User: How can a small protein cover a helical surface where greasy side chains lie among charged ones that prefer to stay in water? The target is stringent starvation protein A from Pseudomonas, and the design is an 89-residue minibinder.

Target sequence: MSIVNTLTIFSDSTCYRSHIVRLVLAEKAIDARILDVAVPANARLMSQFGSTMQAPALAERDLALHEVDMVAEYLEERHPHPALLPTNTTPRANARMLARRIHRELYPLLDAAQAGSIEARKELASTLLELAPLFEQKQFFMSDTLSIADCTLAPLLWRVKSSGINLTKVRGLAGYCERMFSRPAFIASLTEQEQKLA

Starting binder: GLSKEEALAAYREFAAQKDLSFFAELGLEEILQALFEADPDGKLDKAAIQELKERAKAYADALDDDDDDDDSSPFAKDIAEFYKYLKEQ

Computed backbone of the complex, before any changes:
């Protein structure tokens, strides 16, 4: 059955991992079918590729992937332009390392802060202050060109207000948020539910 | 004042002693680099070191949602300690 001949992304409408993938799609102008997994038929379709499949997930012909970083890497390889990774090996590795650090170190703090941890909220706020100088001289995360690190960071920054963190007076980060959130691709990546987080 | 090479060496020594987080190291290094780019002769004098102290205060004051029990931002404290370390060099 070729029910997934079209590039299909299974997405959760409020999940930051799904948001990262939707942002990658939008920044690359990839025309994909995005299926909300809150709809039971879509969740059943996703599960046909394996019981461990979770949003964000990708299906195209015989291929099925999940894990946000694997899906994003596939999209970069499949649709190399516009690029979200530098060509040169060192800056390419650095961009990947930054994205990995955000996934491992910041998003767990966001999750815990949203669950009510005061300690996690304080640590998240402190770490965002540590990042702020990096955005005073560069348009993007340690670069003048957009990369996967920005696609990973921006959905987090969009969500911190709901955890009681206000970045409007944070030098460097305030301007970065304005640049990222005003991008047509970022706006296109938001679900209705995510738009309410503004 | 300190040359760029001397300031970076001082930073490396400070970072090793302080056990800074990954992002704190990046952020503090970026502040230091910006101070050199702002100084045409490429040296950190007393005025540049004072600017580092004022940046630390700015970061300490930046969050509107000040917590009830916070006495200072850990990052602002790291910057303030580095400023003191540089004065001793």
């Amino acid at each position: 059955m070729s029910i997934v001949n079209t590039l299909t992304i299974f997405s959760d409408s409020t999940c930051y991992r799904s948001h990262i993938v939707r942002l990658v799609l939008a920044e690359k102008a990839i025309d994909a079918r995005i299926l909300d997994v809150a709809v039971p038929a879509n969740a059943r379709l996703m599960s046909q590729f394996g019981s461990t499949m979770q949003a964000p997930a990708l299906a195209e012909r015989d291929l099925a992937l999940h894990e946000v970083d694997m899906v994003a890497e596939y999209l970069e390889e499949r649709h190399p332009h516009p690029a979200l990774l530098p060509t040169n090996t060192t800056p390419r590795a650095n961009a990947r390392m930054l994205a990995r650090r955000i996934h491992r170190e910041l998003y767990p703090l966001l999750d815990a802060a949203q669950a009510g941890s005061i300690e996690a909220r304080k640590e998240l706020a402190s770490t965002l202050l540590e990042l702020a100088p990096l955005f005073e001289q560069k348009q993007f995360f340690m670069s003048d060109t957009l990369s996967i690190a920005d696609c990973t960071l921006a959905p987090l920054l969009w969500r911190v207000k709901s955890s009681g963190i206000n970045l409007t007076k944070v030098r460097g980060l305030a301007g970065y948020c304005e640049r990222m959130f005003s991008r047509p691709a970022f706006i296109a990546s938001l679900t209705e539910q995510e738009q309410k987080l503004a | 004042g300190l040359s760029k090479e001397e300031a970076l060496a001082a930073y490396r020594e400070f970072a090793a002693q302080k056990d800074l987080s990954f992002f704190a190291e990046l952020g503090l290094e970026e502040i230091l680099q910006a101070l050199f780019e702002a100084d045409p002769d490429g040296k950190l004098d007393k005025a540049a070191i004072q600017e580092l102290k004022e940046r630390a205060k700015a970061y300490a004051d930046a969050l509107d949602d000040d917590d009830d029990d916070d006495d200072s931002s850990p990052f602002a404290k790291d910057i303030a300690e580095f400023y003191k370390y540089l004065k001793e060099q």

Model: The starting binder lays F22, F23 and L26 from helix 2 across a patch that includes target M97, L98, L131, L134 and M142. Binder I31, Y59 and F75 gather around target P133, while binder S21 hydrogen-bonds to target E130. All structures and effects on binding here are computed estimates, untested by experiment. Each mutant is compared with the template, meaning the best design so far.

User: What does G27S do in helix 2?

Model: It scores about level with the template. The glycine only grazes target E130 and P133, whereas serine hydrogen-bonds to the E130 backbone and rests against P133 and L134. Elsewhere, binder E30 loses contact with target P133, and binder D78 is no longer near the like charge of target E130. These shifts bring no net benefit, and glycine stays.

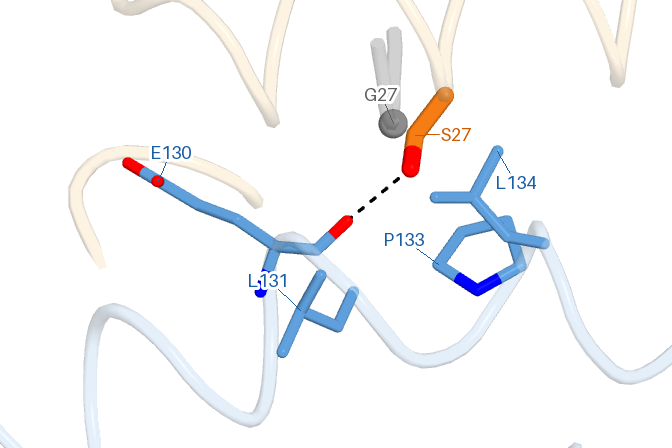
G27S is shown with target E130, L131, P133 and L134, with the old side chain gray, the new one orange and target residues blue. Throughout, dashed lines are the polar contacts of just the one model drawn; the text counts only contacts that most of the models share.

User: And P74A, in the loop before helix 4?

Model: The predicted effect is neutral. Proline sits against target S126, while alanine only brushes S126 and E130. Neither that packing nor the stiffness of the ring appears essential, though the template keeps its proline.

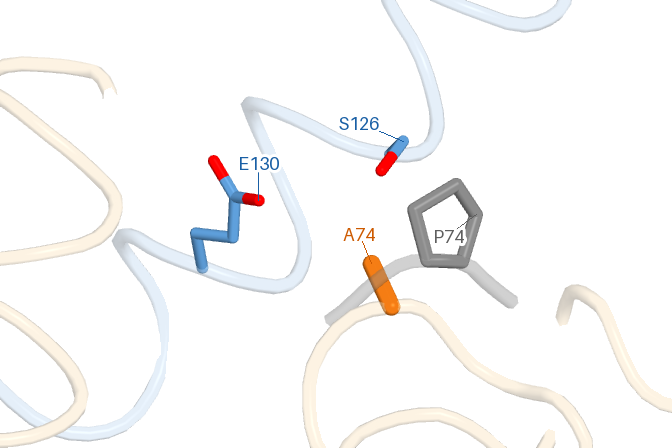
P74A appears beside target S126 and E130.

User: R55D reverses a charge in helix 3. What follows?

Model: The mutant scores about the same. Arginine forms a salt bridge with target E136 but lies near the positive target R171, and aspartate pairs with R171 instead. With both charges on offer, the binder seems to trade one partner for another. R55 is retained.

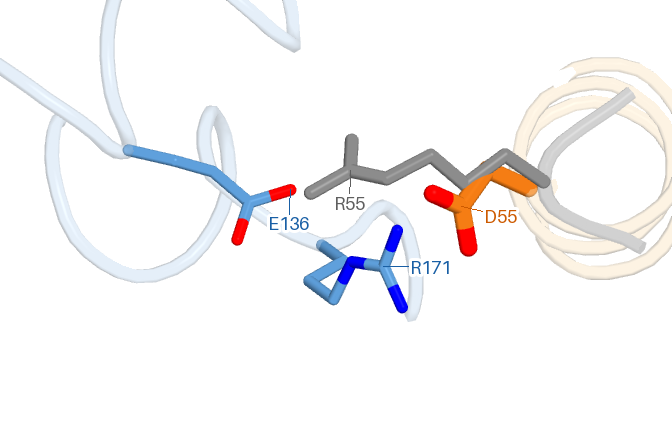
R55D is drawn with target E136 and R171.

User: How does F23K fare in helix 2?

Model: It scores far below the template and is dropped. The phenylalanine ring nestles among target R101, E105, L106, T127 and L131. With lysine, the binder cannot be placed reliably, so its new contacts are unknown. A likely cause is the loss of a broad nonpolar face, along with the cost of putting a charge beside two leucines.

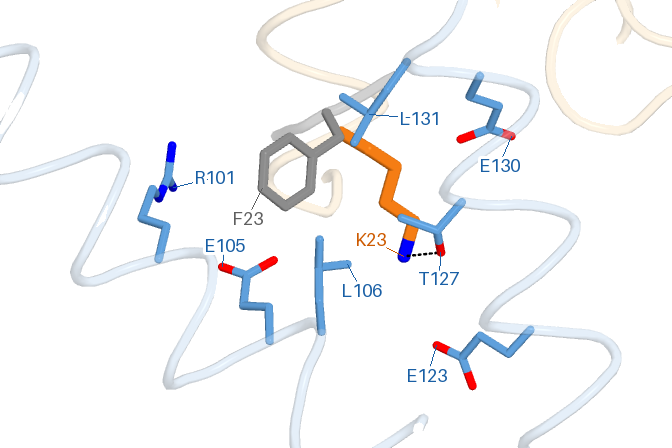
F23K is shown among target R101, E105, L106, E123, T127, E130 and L131.

User: What about D65N, in the acidic loop after helix 3?

Model: There is essentially no predicted effect. Aspartate skims target R121, and asparagine makes no lasting contact. This charge seems to matter little, and the change is not kept.

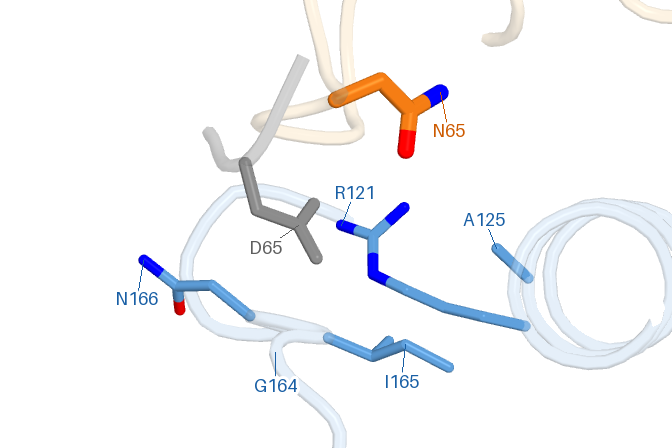
D65N appears with target R121, A125, G164, I165 and N166.

User: What happens with F23H?

Model: The predicted effect is strongly negative. Phenylalanine's packing around target L106 and L131 gives way to an uncertain binding arrangement. Histidine is aromatic too, but smaller and more polar, which suggests that a flat ring alone is not enough.

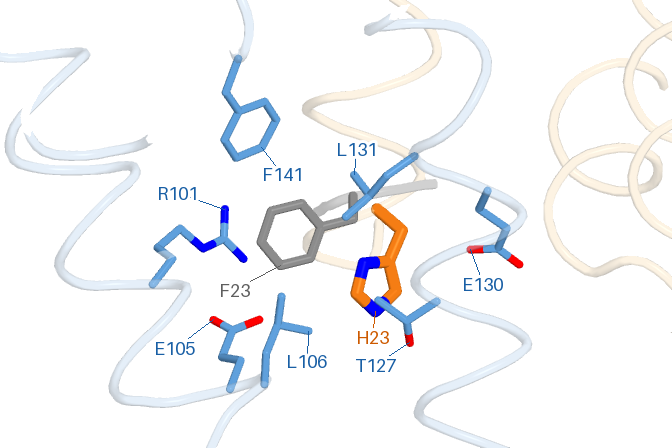
F23H is drawn with target R101, E105, L106, T127, E130, L131 and F141.

User: And F23D?

Model: This mutant scores far below the template, with no dependable model of the complex. Aspartate could in principle pair with target R101, but the ring it replaces also touches the acidic E105 and both target leucines. A short carboxylate probably covers too little of that surface and is costly to take out of water.

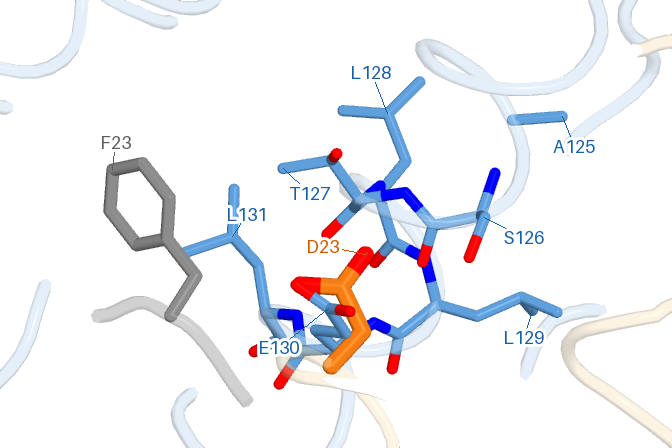
The F23D mutant is laid onto the earlier design's pose, with target residues A125 through L131 drawn.

User: Where does F23V land?

Model: Far below the template as well. The prediction again fails to settle on a pose to replace the one where phenylalanine meets target L106, T127 and L131. Valine is nonpolar, so polarity cannot explain all four results. The position seems to need size and reach together with hydrophobicity, and F23 stays.

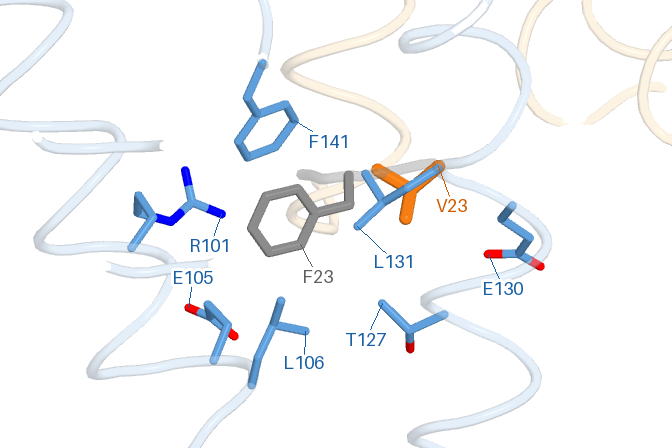
F23V is shown with target R101, E105, L106, T127, E130, L131 and F141.

User: What does G27I do?

Model: Its predicted effect is strongly negative, so glycine remains. Where glycine lightly touches target E130 and P133, isoleucine leaves the binder without a trustworthy placement. Since serine is tolerated, the gap here plausibly admits a small side chain but not a bulky, branched one.

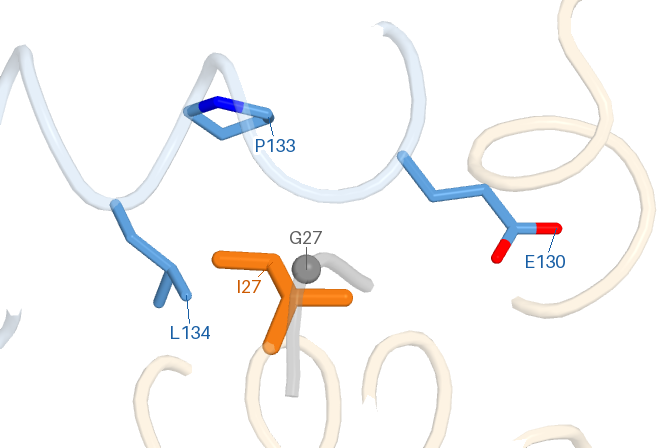
G27I appears beside target E130, P133 and L134.

User: How does P74N compare?

Model: It scores on a par with the template and is not adopted. Asparagine replaces proline's packing against target S126 with a hydrogen bond to the same residue. Proline, alanine and asparagine all fare alike, so this loop position looks permissive.

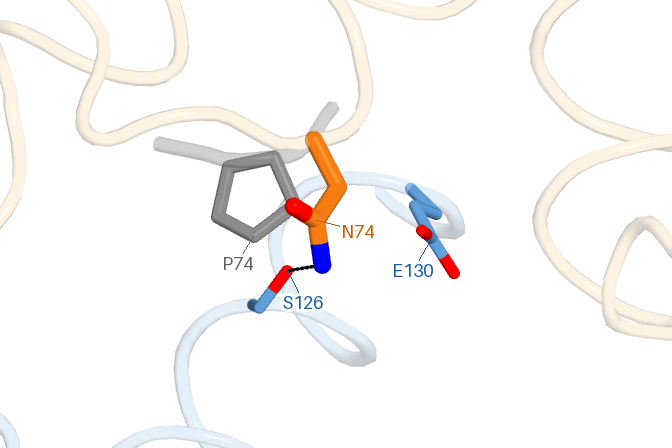
P74N is drawn with target S126 and E130.

User: What comes of E30Q, in helix 2?

Model: It scores above the template. Glutamate lies against target P133 and L134, and glutamine keeps both contacts while adding Q137. The two side chains are nearly the same shape, so a reasonable inference is that a neutral amide sits more easily than a charge on this partly nonpolar edge. The E30Q mutant becomes the template.

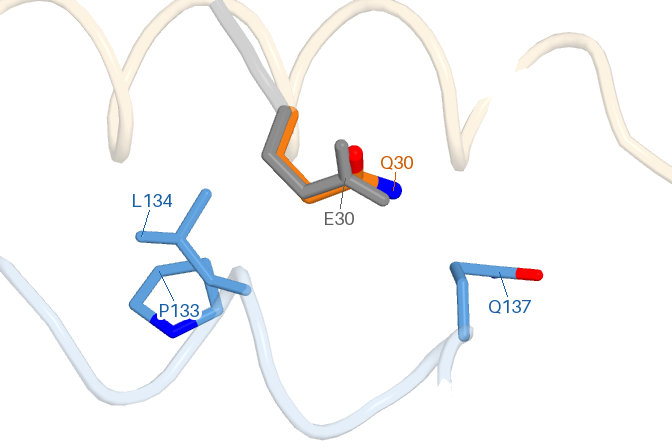
E30Q is shown with target P133, L134 and Q137.

User: What does D66V do in the acidic loop?

Model: The predicted effect is about nil. Aspartate has no consistent partner on the target, and valine makes only glancing contact with target A125, probably burying too little surface to matter. The template keeps D66.

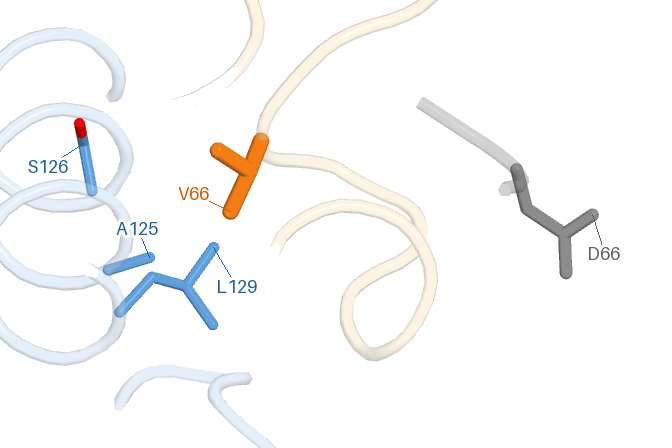
D66V appears with target A125, S126 and L129, with the old binder laid onto the new pose.

User: And L26D, in helix 2?

Model: That mutant scores below the template. Leucine spans target L134 and M142, while aspartate reaches only L134. New contacts form elsewhere, between binder F23 and target F141 and between binder Y59 and target E136, but they do not make up the difference. This greasy patch probably suits leucine better than a short, charged side chain, and L26 stays.

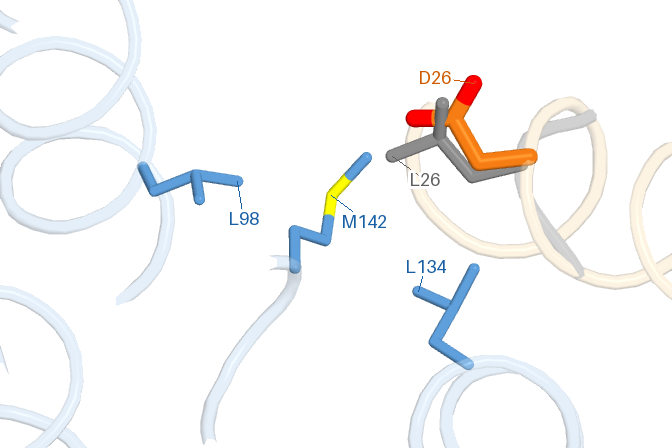
L26D is drawn with target L98, L134 and M142.

User: How does S73D fare, in the loop before helix 4?

Model: The predicted effect is positive. Serine faintly touches target S126 and L129, and aspartate holds no stable contact, so its own contacts do not explain the gain. Elsewhere, binder Y59 gains packing against target E136, binder A62 against target K169, and binder P74 against target E130. The change may act indirectly, by altering how the loop and neighboring helices settle. It joins E30Q in the template.

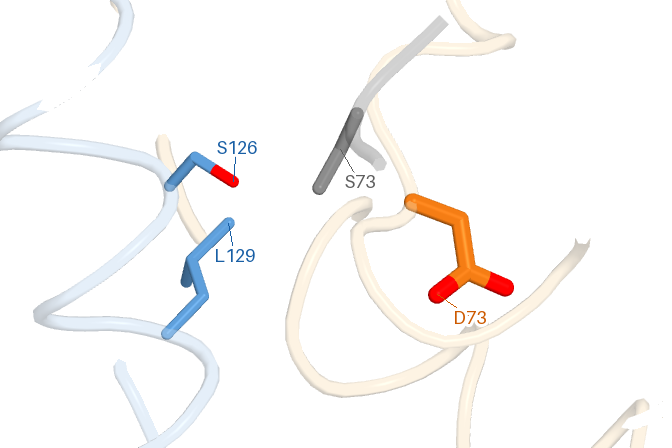
S73D is shown beside target S126 and L129.

User: What does D66V do on this template?

Model: Here it scores far below the template and is discarded. Aspartate again lacks a steady partner, and valine now just grazes target G164, which does not account for so large a drop. The template differs from the earlier one only by S73D, so the two loop positions appear coupled, perhaps through the shape of the loop.

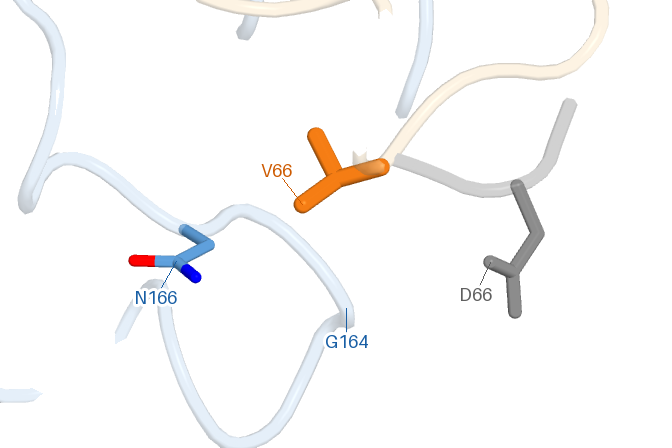
D66V appears with target G164 and N166.

User: Which design comes out best overall?

Model: The one carrying E30Q+S73D, which scores far above the starting binder and has a confidently predicted interface.

Final binder: GLSKEEALAAYREFAAQKDLSFFAELGLEQILQALFEADPDGKLDKAAIQELKERAKAYADALDDDDDDDDSDPFAKDIAEFYKYLKEQ

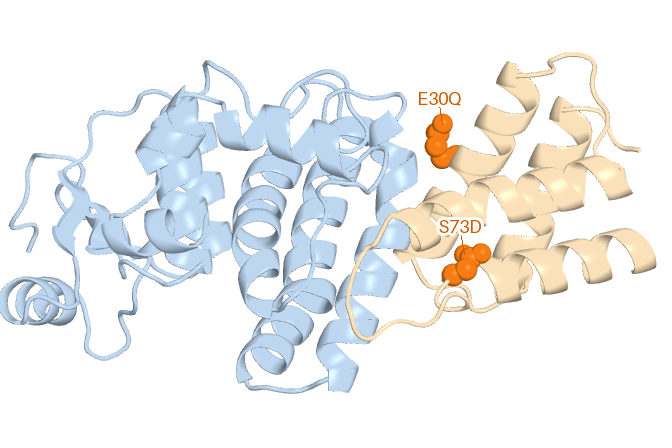
The whole final complex is shown with the target pale blue, the binder pale orange and the side chains of E30Q+S73D as orange spheres.

User: So what does this target want from a binder?

Model: The predictions favor a nonpolar center with polar groups around it. The clearest preference is for a large hydrophobic ring at binder position 23, against target R101, T127 and L131. Leucine at binder position 26 suits target L134 and M142, position 27 is best kept small, and glutamine is favored over glutamate at position 30, beside target P133, L134 and Q137.

Other contacts in the final model come from positions that no mutant probes. Binder F22 covers target M97, L98 and R101, binder I31, Y59 and F75 surround target P133, and binder L63 meets target L129 and V170. Binder S21, E37 and Y59 hydrogen-bond to target E130, Q137 and E136, respectively.

Binder positions 55, 65 and 74 tolerate the changes tried, and a new hydrogen bond or a swapped salt bridge does not guarantee a predicted gain. In the binder's loop, the predictions favor aspartate at 73 and, once it is there, disfavor valine at 66. In helix 2, they argue against smaller, polar or charged replacements for F23, aspartate at 26 and bulk at 27.